Reviewing a minibinder against a Microbacteriaceae thioredoxin

An alanine in a loop stands out on this target, a thiol-disulfide isomerase/thioredoxin from Microbacteriaceae: small as it is, several side chains of the starting 91-residue minibinder converge on it. The site also takes in nearby strands and a long loop near the target's N-terminus. All structures here are predicted, and each outcome is computed from the modelled interface rather than measured.

Target sequence: MKRLSTIALTAALGLLLTGCTGTLGGADALPDALSDGAGASDAVVSESVPAPKFTAALTDGTVVASEELFTGRVSLVQFMASWCTQCEEQSRLVVETAERYGDDVQVVFVGSDSDDPDDLQAFLRDNASGVPVVIDPDGSIFQRYAVAEPPVTAVIDAGGGIVRMWPGGASQEQLDTELDGLLG

Starting binder: MKYELFESGDYFVIYAINDDDEAIPLDQVILEDDKIKIYERGSLAIFNSKKSPEEIAKELLEYVKERAEEEGKSKKEILKEFLEKLIEKLQ

Co-folded model of the target and the binder:
């Protein structure tokens, strides 16, 4: 039955819940979320989620807890790998952006567990000198931060909440807009 | 356990928030110009389907495009409404 979201559709609609969910392609597999009809959504939409907790080593061997790392300053967090085609330009953009904001913004890199250590070091030397780099030894940090593939650029506010994620990276305008909003 | 929708532009993650206020990502949905990407991360299959995430994403994209045209809304707005309704059922 294709009576779409005409106004009557939202009102009439319990009759379609008995359809073959998951056995039919297309719209029939999806309408269960809308079968409640005219009811307003009570879903919580979050502008911030707590940054997932971890304890990990930086590339210099220093051990950090994420709660201490991401509290007190706004953090630009760059998920990257040396083999990632777009990561070089994005990493330089992120570092340059943070420099313009001075002590109000820090940069932290999270390196992929699939990266060769020597290639990672060469990448960091060329693109992110002096930046704290978290080693993700088993991929759990990427996983817990919902990063499927690099690059991803994230903003974590001074309270330790993730407020932005950009799969594929962010533009300079996107970074400036977000940082100005947080610091303004 | 509470379920929340995190939205950052066209990037959506459904989070479970446990009693210690730790966020656990479940499904991740990314809207691109003519594609939806879905990444499933836990045992909770929000779509409760034997279909692959790629198959579900194609079906979801068709739904979103059709509803957006019919209602005069953006694809993002329709996708967000769908995800909001989906997580209500998890409560």
């Amino acid at each position: 039955m294709k009576r779409l979201s005409t106004i009557a559709l939202t009102a009439a609609l319990g009759l379609l819940l008995t359809g073959c969910t998951g056995t039919l392609g297309g719209a029939d597999a999806l309408p269960d979320a809308l079968s409640d009809g005219a009811g307003a959504s009570d879903a919580v939409v979050s502008e911030s989620v707590p940054a997932p907790k971890f304890t990990a080593a930086l590339t210099d061997g220093t051990v950090v807890a994420s709660e201490e790392l991401f509290t007190g300053r706004v953090s630009l967090v760059q998920f990257m790998a040396s083999w990632c085609t777009q990561c070089e330009e994005q990493s330089r953009l992120v570092v340059e952006t943070a420099e313009r904001y001075g002590d109000d913004v820090q940069v932290v890199f999270v390196g992929s567990d699939s990266d060769d250590p020597d290639d990672l070091q060469a990448f960091l030397r060329d693109n992110a000198s002096g930046v704290p780099v978290v080693i993700d030894p088993d991929g759990s940090i990427f996983q817990r931060y919902a990063v499927a593939e690099p690059p991803v650029t994230a903003v974590i506010d001074a309270g330790g909440g993730i407020v932005r994620m950009w799969p594929g990276g962010a533009s300079q305008e996107q970074l400036d807009t977000e940082l100005d909003g947080l610091l303004g | 356990m509470k379920y929340e929708l995190f939205e950052s532009g066209d990037y959506f993650v459904i989070y479970a928030i446990n009693d210690d206020d730790e966020a656990i990502p479940l499904d991740q949905v990314i809207l691109e110009d003519d594609k939806i990407k879905i990444y499933e991360r836990g045992s909770l299959a929000i779509f409760n389907s034997k279909k692959s995430p790629e198959e579900i994403a194609k079906e979801l994209l068709e739904y979103v495009k059709e509803r957006a045209e019919e209602e005069g809304k953006s694809k993002k707005e329709i996708l967000k409404e769908f995800l909001e309704k989906l997580i209500e059922k998890l409560q």

Each candidate mutates the working design, which is the best binder so far and begins as this starting sequence.

The first candidate has tryptophan in place of Tyr15, a second-strand residue resting on target Val49. It underperforms the working design in silico. No reliable binding pose emerges, so the cause is unclear.

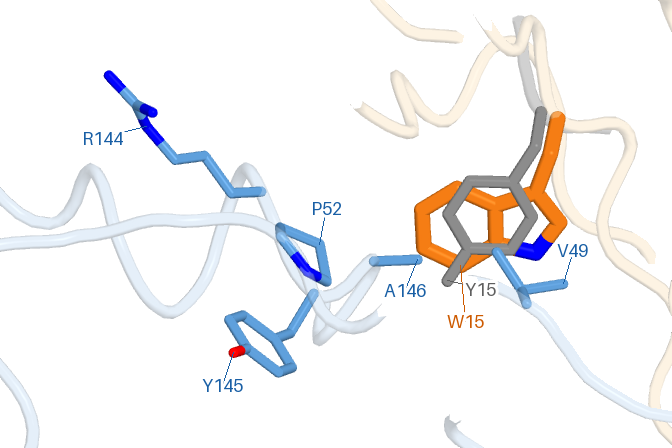
Tryptophan (orange) in place of Tyr15 (gray), with target Val49, Pro52, Tyr145 and Ala146 in blue. Each close-up shows one of several predicted models, with close polar atoms joined by dashes; the description keeps to bonds found in a majority of the models.

Next come aspartate in place of Glu22, which touches target Lys53 from the third strand, and tyrosine in place of Arg41, a loop residue hydrogen-bonded to target Gln143 and the Ala146 backbone. The pair outperforms in silico and is carried forward. Asp22 adds a hydrogen bond to the target's Lys53 backbone and a salt bridge with its Arg144. Tyr41 lies against target Gln143, Ala146 and Val147, bonding to the backbone of Ala146 and Ala148. Either the charge pairing or the ring's broad contact could account for the gain.

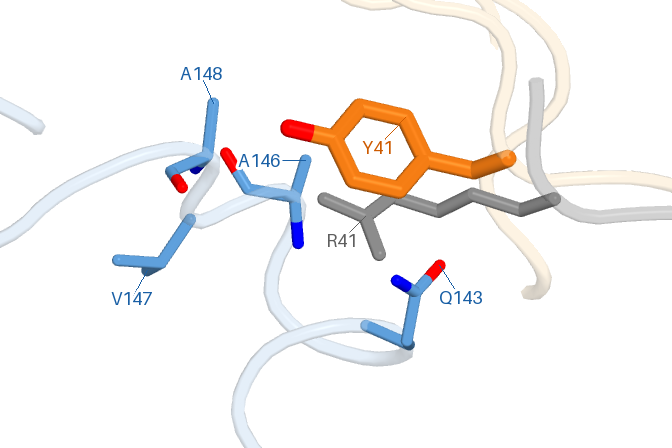
Tyrosine in place of Arg41, beside target Gln143, Ala146, Val147 and Ala148.

Arginine in place of Tyr11 is tried with leucine in place of Phe82. From the second strand, Tyr11 covers target Met165 and Pro167 and bonds to the Ala146 backbone; Phe82, on the second helix, meets target Leu30 and Leu34. This candidate underperforms by a wide margin in silico. The binder sits differently, with Arg11 at target Gln143 and Val147 and Leu82 at target Pro31. A charge may suit the nonpolar methionine and proline poorly, though neither mutation is isolated.

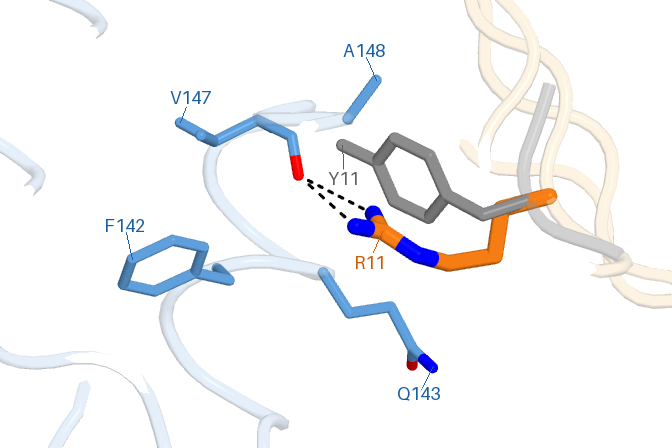
Arginine in place of Tyr11 near target Gln143 and Val147, with the old binder laid onto the new pose.

With isoleucine in place of Val13, a second-strand contact for target Ala146, the design underperforms in silico. That contact persists, but the pose shifts and binder Glu84 gains a backbone hydrogen bond to target Ser41. There may be little room for the extra carbon.

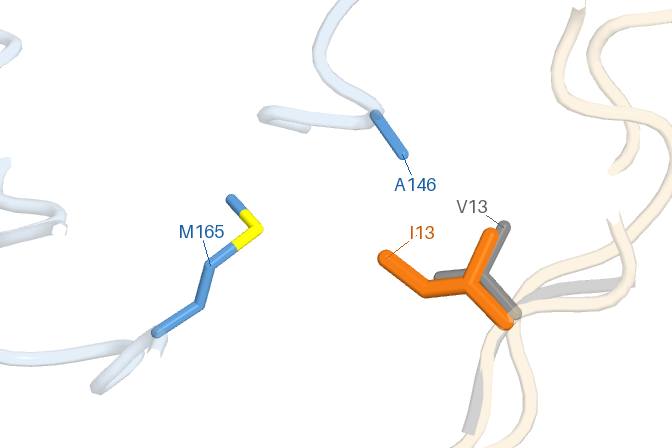
Isoleucine in place of Val13, near target Ala146 and Met165.

The first helix then takes arginine in place of Glu59, which grazes target Ala27 and Leu30, and lysine in place of Glu62, which has no consistent partner. The result is about level in silico, and neither is kept. Arg59 forms a salt bridge with target Asp28 in a shifted pose, but such pairs often add little when exposed to water.

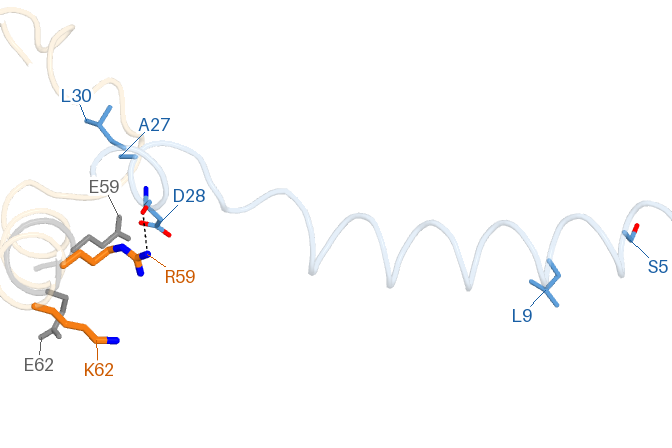
Arginine in place of Glu59 and lysine in place of Glu62, with target Ala27, Asp28 and Leu30.

Another candidate combines lysine in place of Phe6 with glutamate in place of Ala23. Phe6, on the first strand, nestles among target residues including Val49, Ile162, Val163 and Met165, while Ala23 makes a backbone hydrogen bond to target Arg144. In silico it underperforms badly and cannot be placed with confidence. Putting a charge in that hydrophobic pocket is a likely cause.

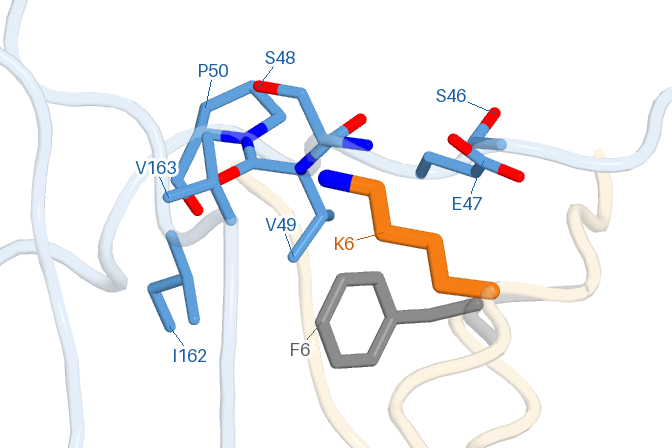
Lysine in place of Phe6, laid onto the earlier pose beside target Val49, Ile162 and Val163.

Lysine in place of Phe6 is also paired with glutamate in place of Asp22, the partner of target Lys53 and Arg144. This too falls far behind, underperforming in silico without a dependable pose. Since the starting design docks with Glu22, suspicion falls mainly on the lysine.

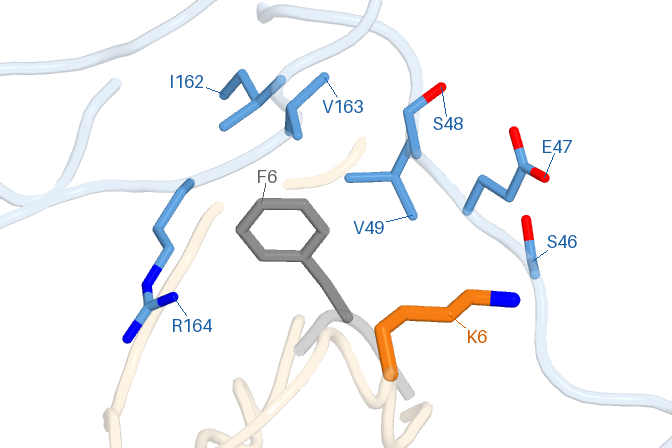
Lysine in place of Phe6, with target Val49, Ile162, Val163 and Arg164.

Glutamate in place of Tyr15 and proline in place of Tyr41 remove the rings lying on target Val49 and the target's Ala146 loop, respectively. The candidate underperforms severely in silico, and its placement is uncertain. Lost packing at either site, or proline's constraint on the binder loop, could be responsible.

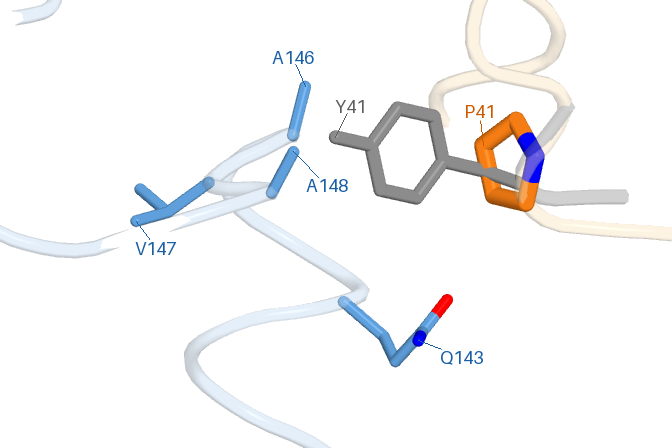
Proline in place of Tyr41, laid onto the earlier pose near target Gln143, Ala146 and Ala148.

Alanine in place of Tyr15 trims the side chain on target Val49 to a methyl group. On its own, this mutation greatly underperforms in silico. No trustworthy pose remains, suggesting that the position needs bulk to reach the target.

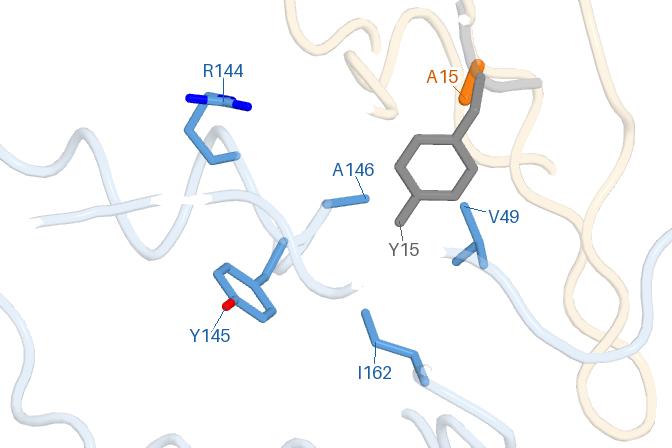
Alanine in place of Tyr15, laid onto the earlier pose near target Val49, Tyr145 and Ala146.

Aspartate in place of Ser8 alters a first-strand residue that touches target Arg164 and bonds to the Met165 backbone. It underperforms heavily in silico, leaving the pose unresolved. Despite the nearby arginine, a carboxylate probably cannot stand in for a small hydroxyl able to donate a hydrogen bond.

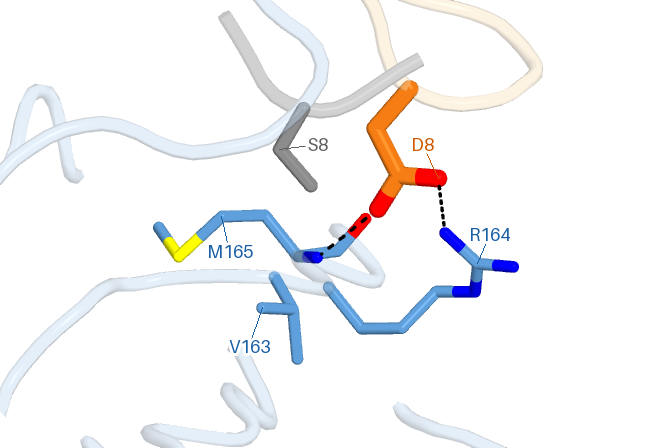
Aspartate in place of Ser8, beside target Val163, Arg164 and Met165.

Tryptophan in place of Tyr15, on target Val49, now comes with tyrosine in place of Phe82, on target Leu30 and Leu34. Together they outperform in silico and enter the working design. Trp15 spans target Val49, Pro52, Tyr145 and Ala146, while Tyr82 keeps both leucine contacts. The wider ring plausibly helps, but it set the starting design back, so any benefit appears to depend on Tyr82 or the earlier Asp22 and Tyr41.

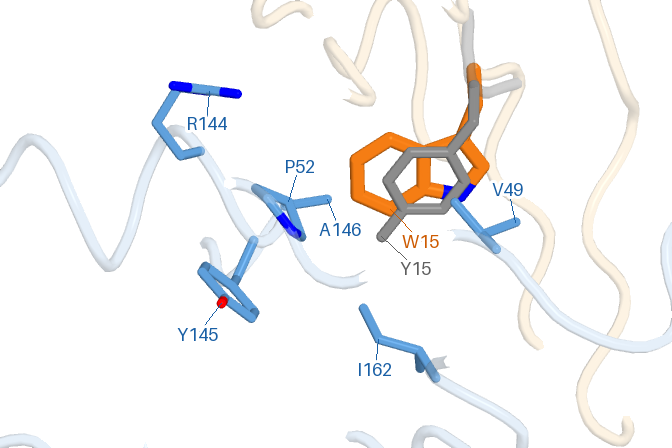
Tryptophan in place of Tyr15, among target Val49, Pro52, Tyr145 and Ala146.

Methionine in place of Ile46, a loop residue with no lasting target contact, accompanies tyrosine in place of Ile56, which brushes target Leu30 from the first helix. Performance in silico is essentially unchanged, so the working design stands. Tyr56 settles on that leucine while binder Tyr41 loses its bond to target Ala146; small gains and losses may cancel.

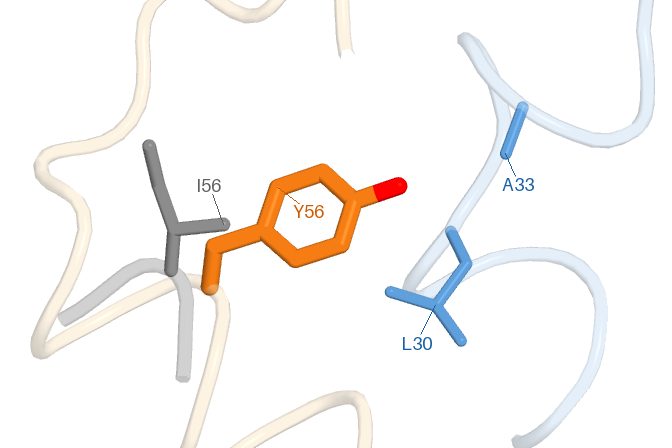
Tyrosine in place of Ile56, near target Leu30 and Ala33.

The next candidate has valine in place of Glu4, a first-strand residue hydrogen-bonded to target Ser46, and valine in place of Ile87, which by now makes no regular contact from the second helix. It outperforms in silico, and both mutations stay. Val4 touches target Ser46 without the bond, Val87 meets target Val44, and binder Ile17 reaches target Pro50 as the pose shifts. The smaller side chains may allow closer seating, though their roles cannot be separated.

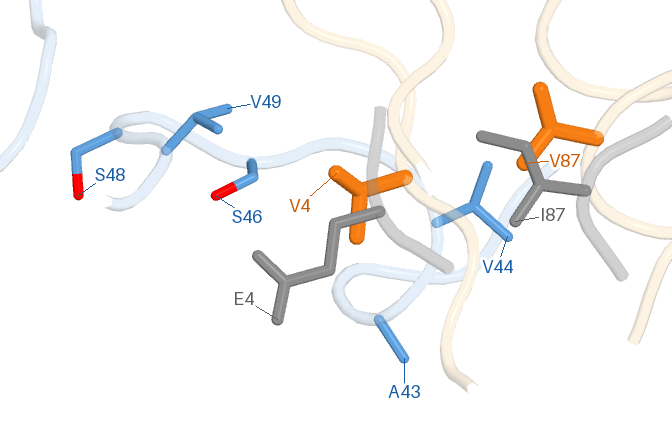
Valine in place of both Glu4 and Ile87, with target Val44 and Ser46.

Tyrosine in place of Phe6, in the hydrophobic pocket, is joined by leucine in place of Asp22, which engages target Lys53 and Arg144. In silico the combination underperforms by a large margin. The pose moves, and Tyr6 bonds to the target's Arg164 and Met165 backbone but leaves its Ile162 and Val163. Leu22 loses both the salt bridge and the hydrogen bond. Either disruption could explain the drop.

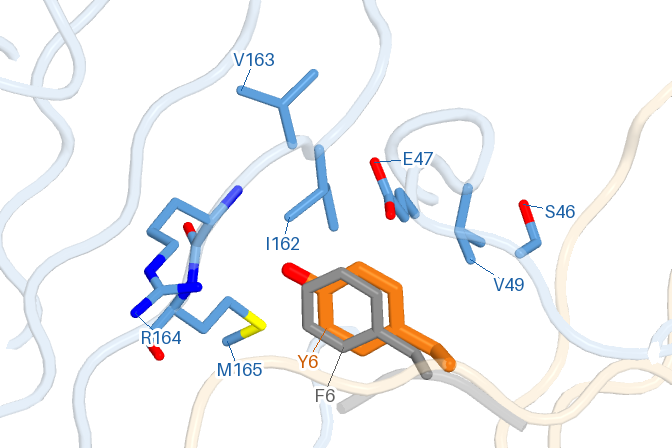
Tyrosine in place of Phe6, among target Val49, Ile162, Arg164 and Met165.

Alanine in place of Leu5 changes a first-strand residue whose backbone pairs with that of target Val44 and Ser46. The candidate underperforms in silico. Ala5 keeps the pairing and touches target Val45, so the contacts offer no explanation; alanine's weaker preference for strands might contribute.

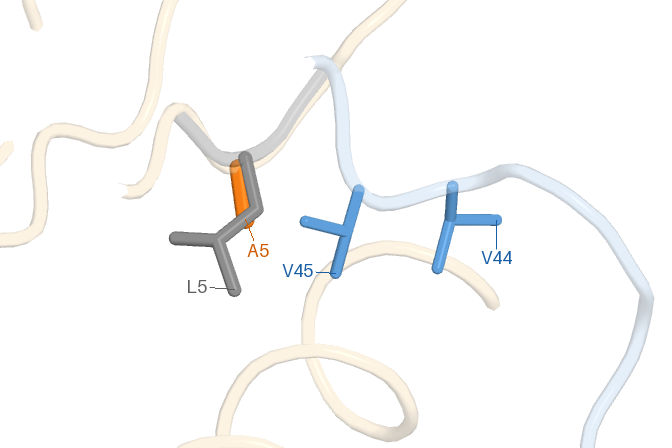
Alanine in place of Leu5, beside target Val44 and Val45.

Glutamine in place of Leu5, at that same pairing, is combined with glycine in place of Tyr11, which covers target Met165 and Pro167. This design underperforms sharply in silico and finds no convincing pose. Glycine probably uncovers the patch and loosens the strand, although glutamine may share the blame.

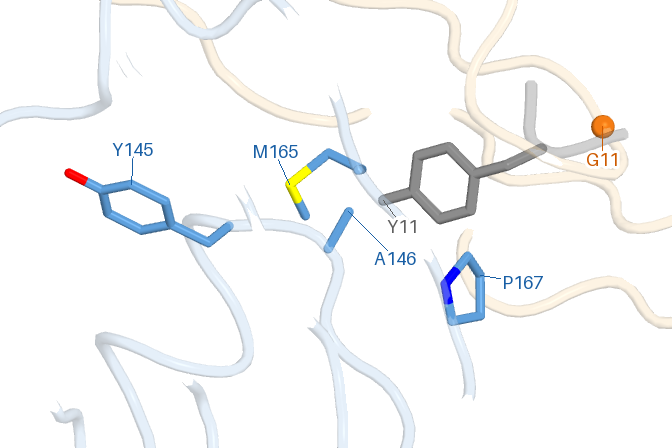
Glycine in place of Tyr11, laid onto the earlier pose near target Ala146, Met165 and Pro167.

Leucine in place of Tyr11 exchanges the ring on target Met165 and Pro167, and its bond to the Ala146 backbone, for an aliphatic side chain. It outperforms the working design in silico and is adopted. Leu11 retains the packing without the bond. Taken with arginine and glycine, this suggests that nonpolar coverage matters most here.

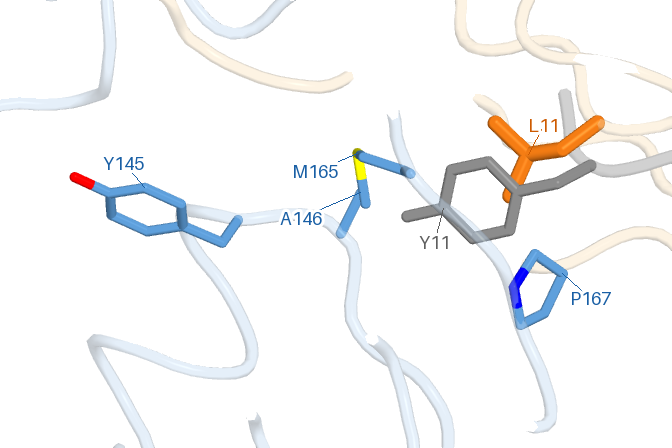
Leucine in place of Tyr11, near target Ala146, Met165 and Pro167.

This last candidate is the best overall and far outperforms the start in silico. It carries Val4, Leu11, Trp15, Asp22, Tyr41, Tyr82 and Val87, and its interface is predicted with confidence.

Final binder: MKYVLFESGDLFVIWAINDDDDAIPLDQVILEDDKIKIYEYGSLAIFNSKKSPEEIAKELLEYVKERAEEEGKSKKEILKEYLEKLVEKLQ

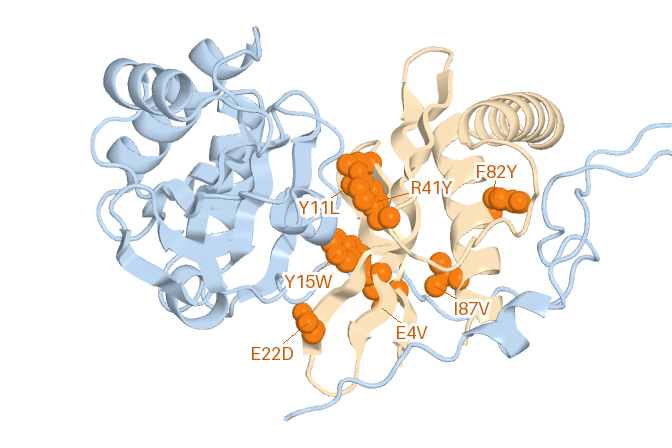
The final complex, with the target pale blue, the binder pale orange and side chains that differ from the start as orange spheres.

The predictions favor a binder sheet that pairs with the backbone of target Val44 and Ser46, with leucine preferred to alanine at binder position 5. Hydrophobic binder residues carry much of the interface: Phe6 in the pocket around target Val49 and Ile162, Leu11 on target Met165 and Pro167, and a compact Val13 on target Ala146. Binder position 15 calls for an aromatic ring, with tryptophan favored only in company with other mutations.

Around these, the favored design places Ser8 at the target's Met165 backbone, Asp22 at its Lys53 and Arg144, and Tyr41 along its Ala146 loop. Asp22 and Tyr41 are supported as a pair, as are Val4 and Val87. The predictions argue against charge at binder positions 6, 8, 11 and 15, and against tiny side chains at 11 and 15, though several of those lessons come from paired mutations. Added contacts from the first helix to target Asp28 or Leu30 bring no evident predicted benefit.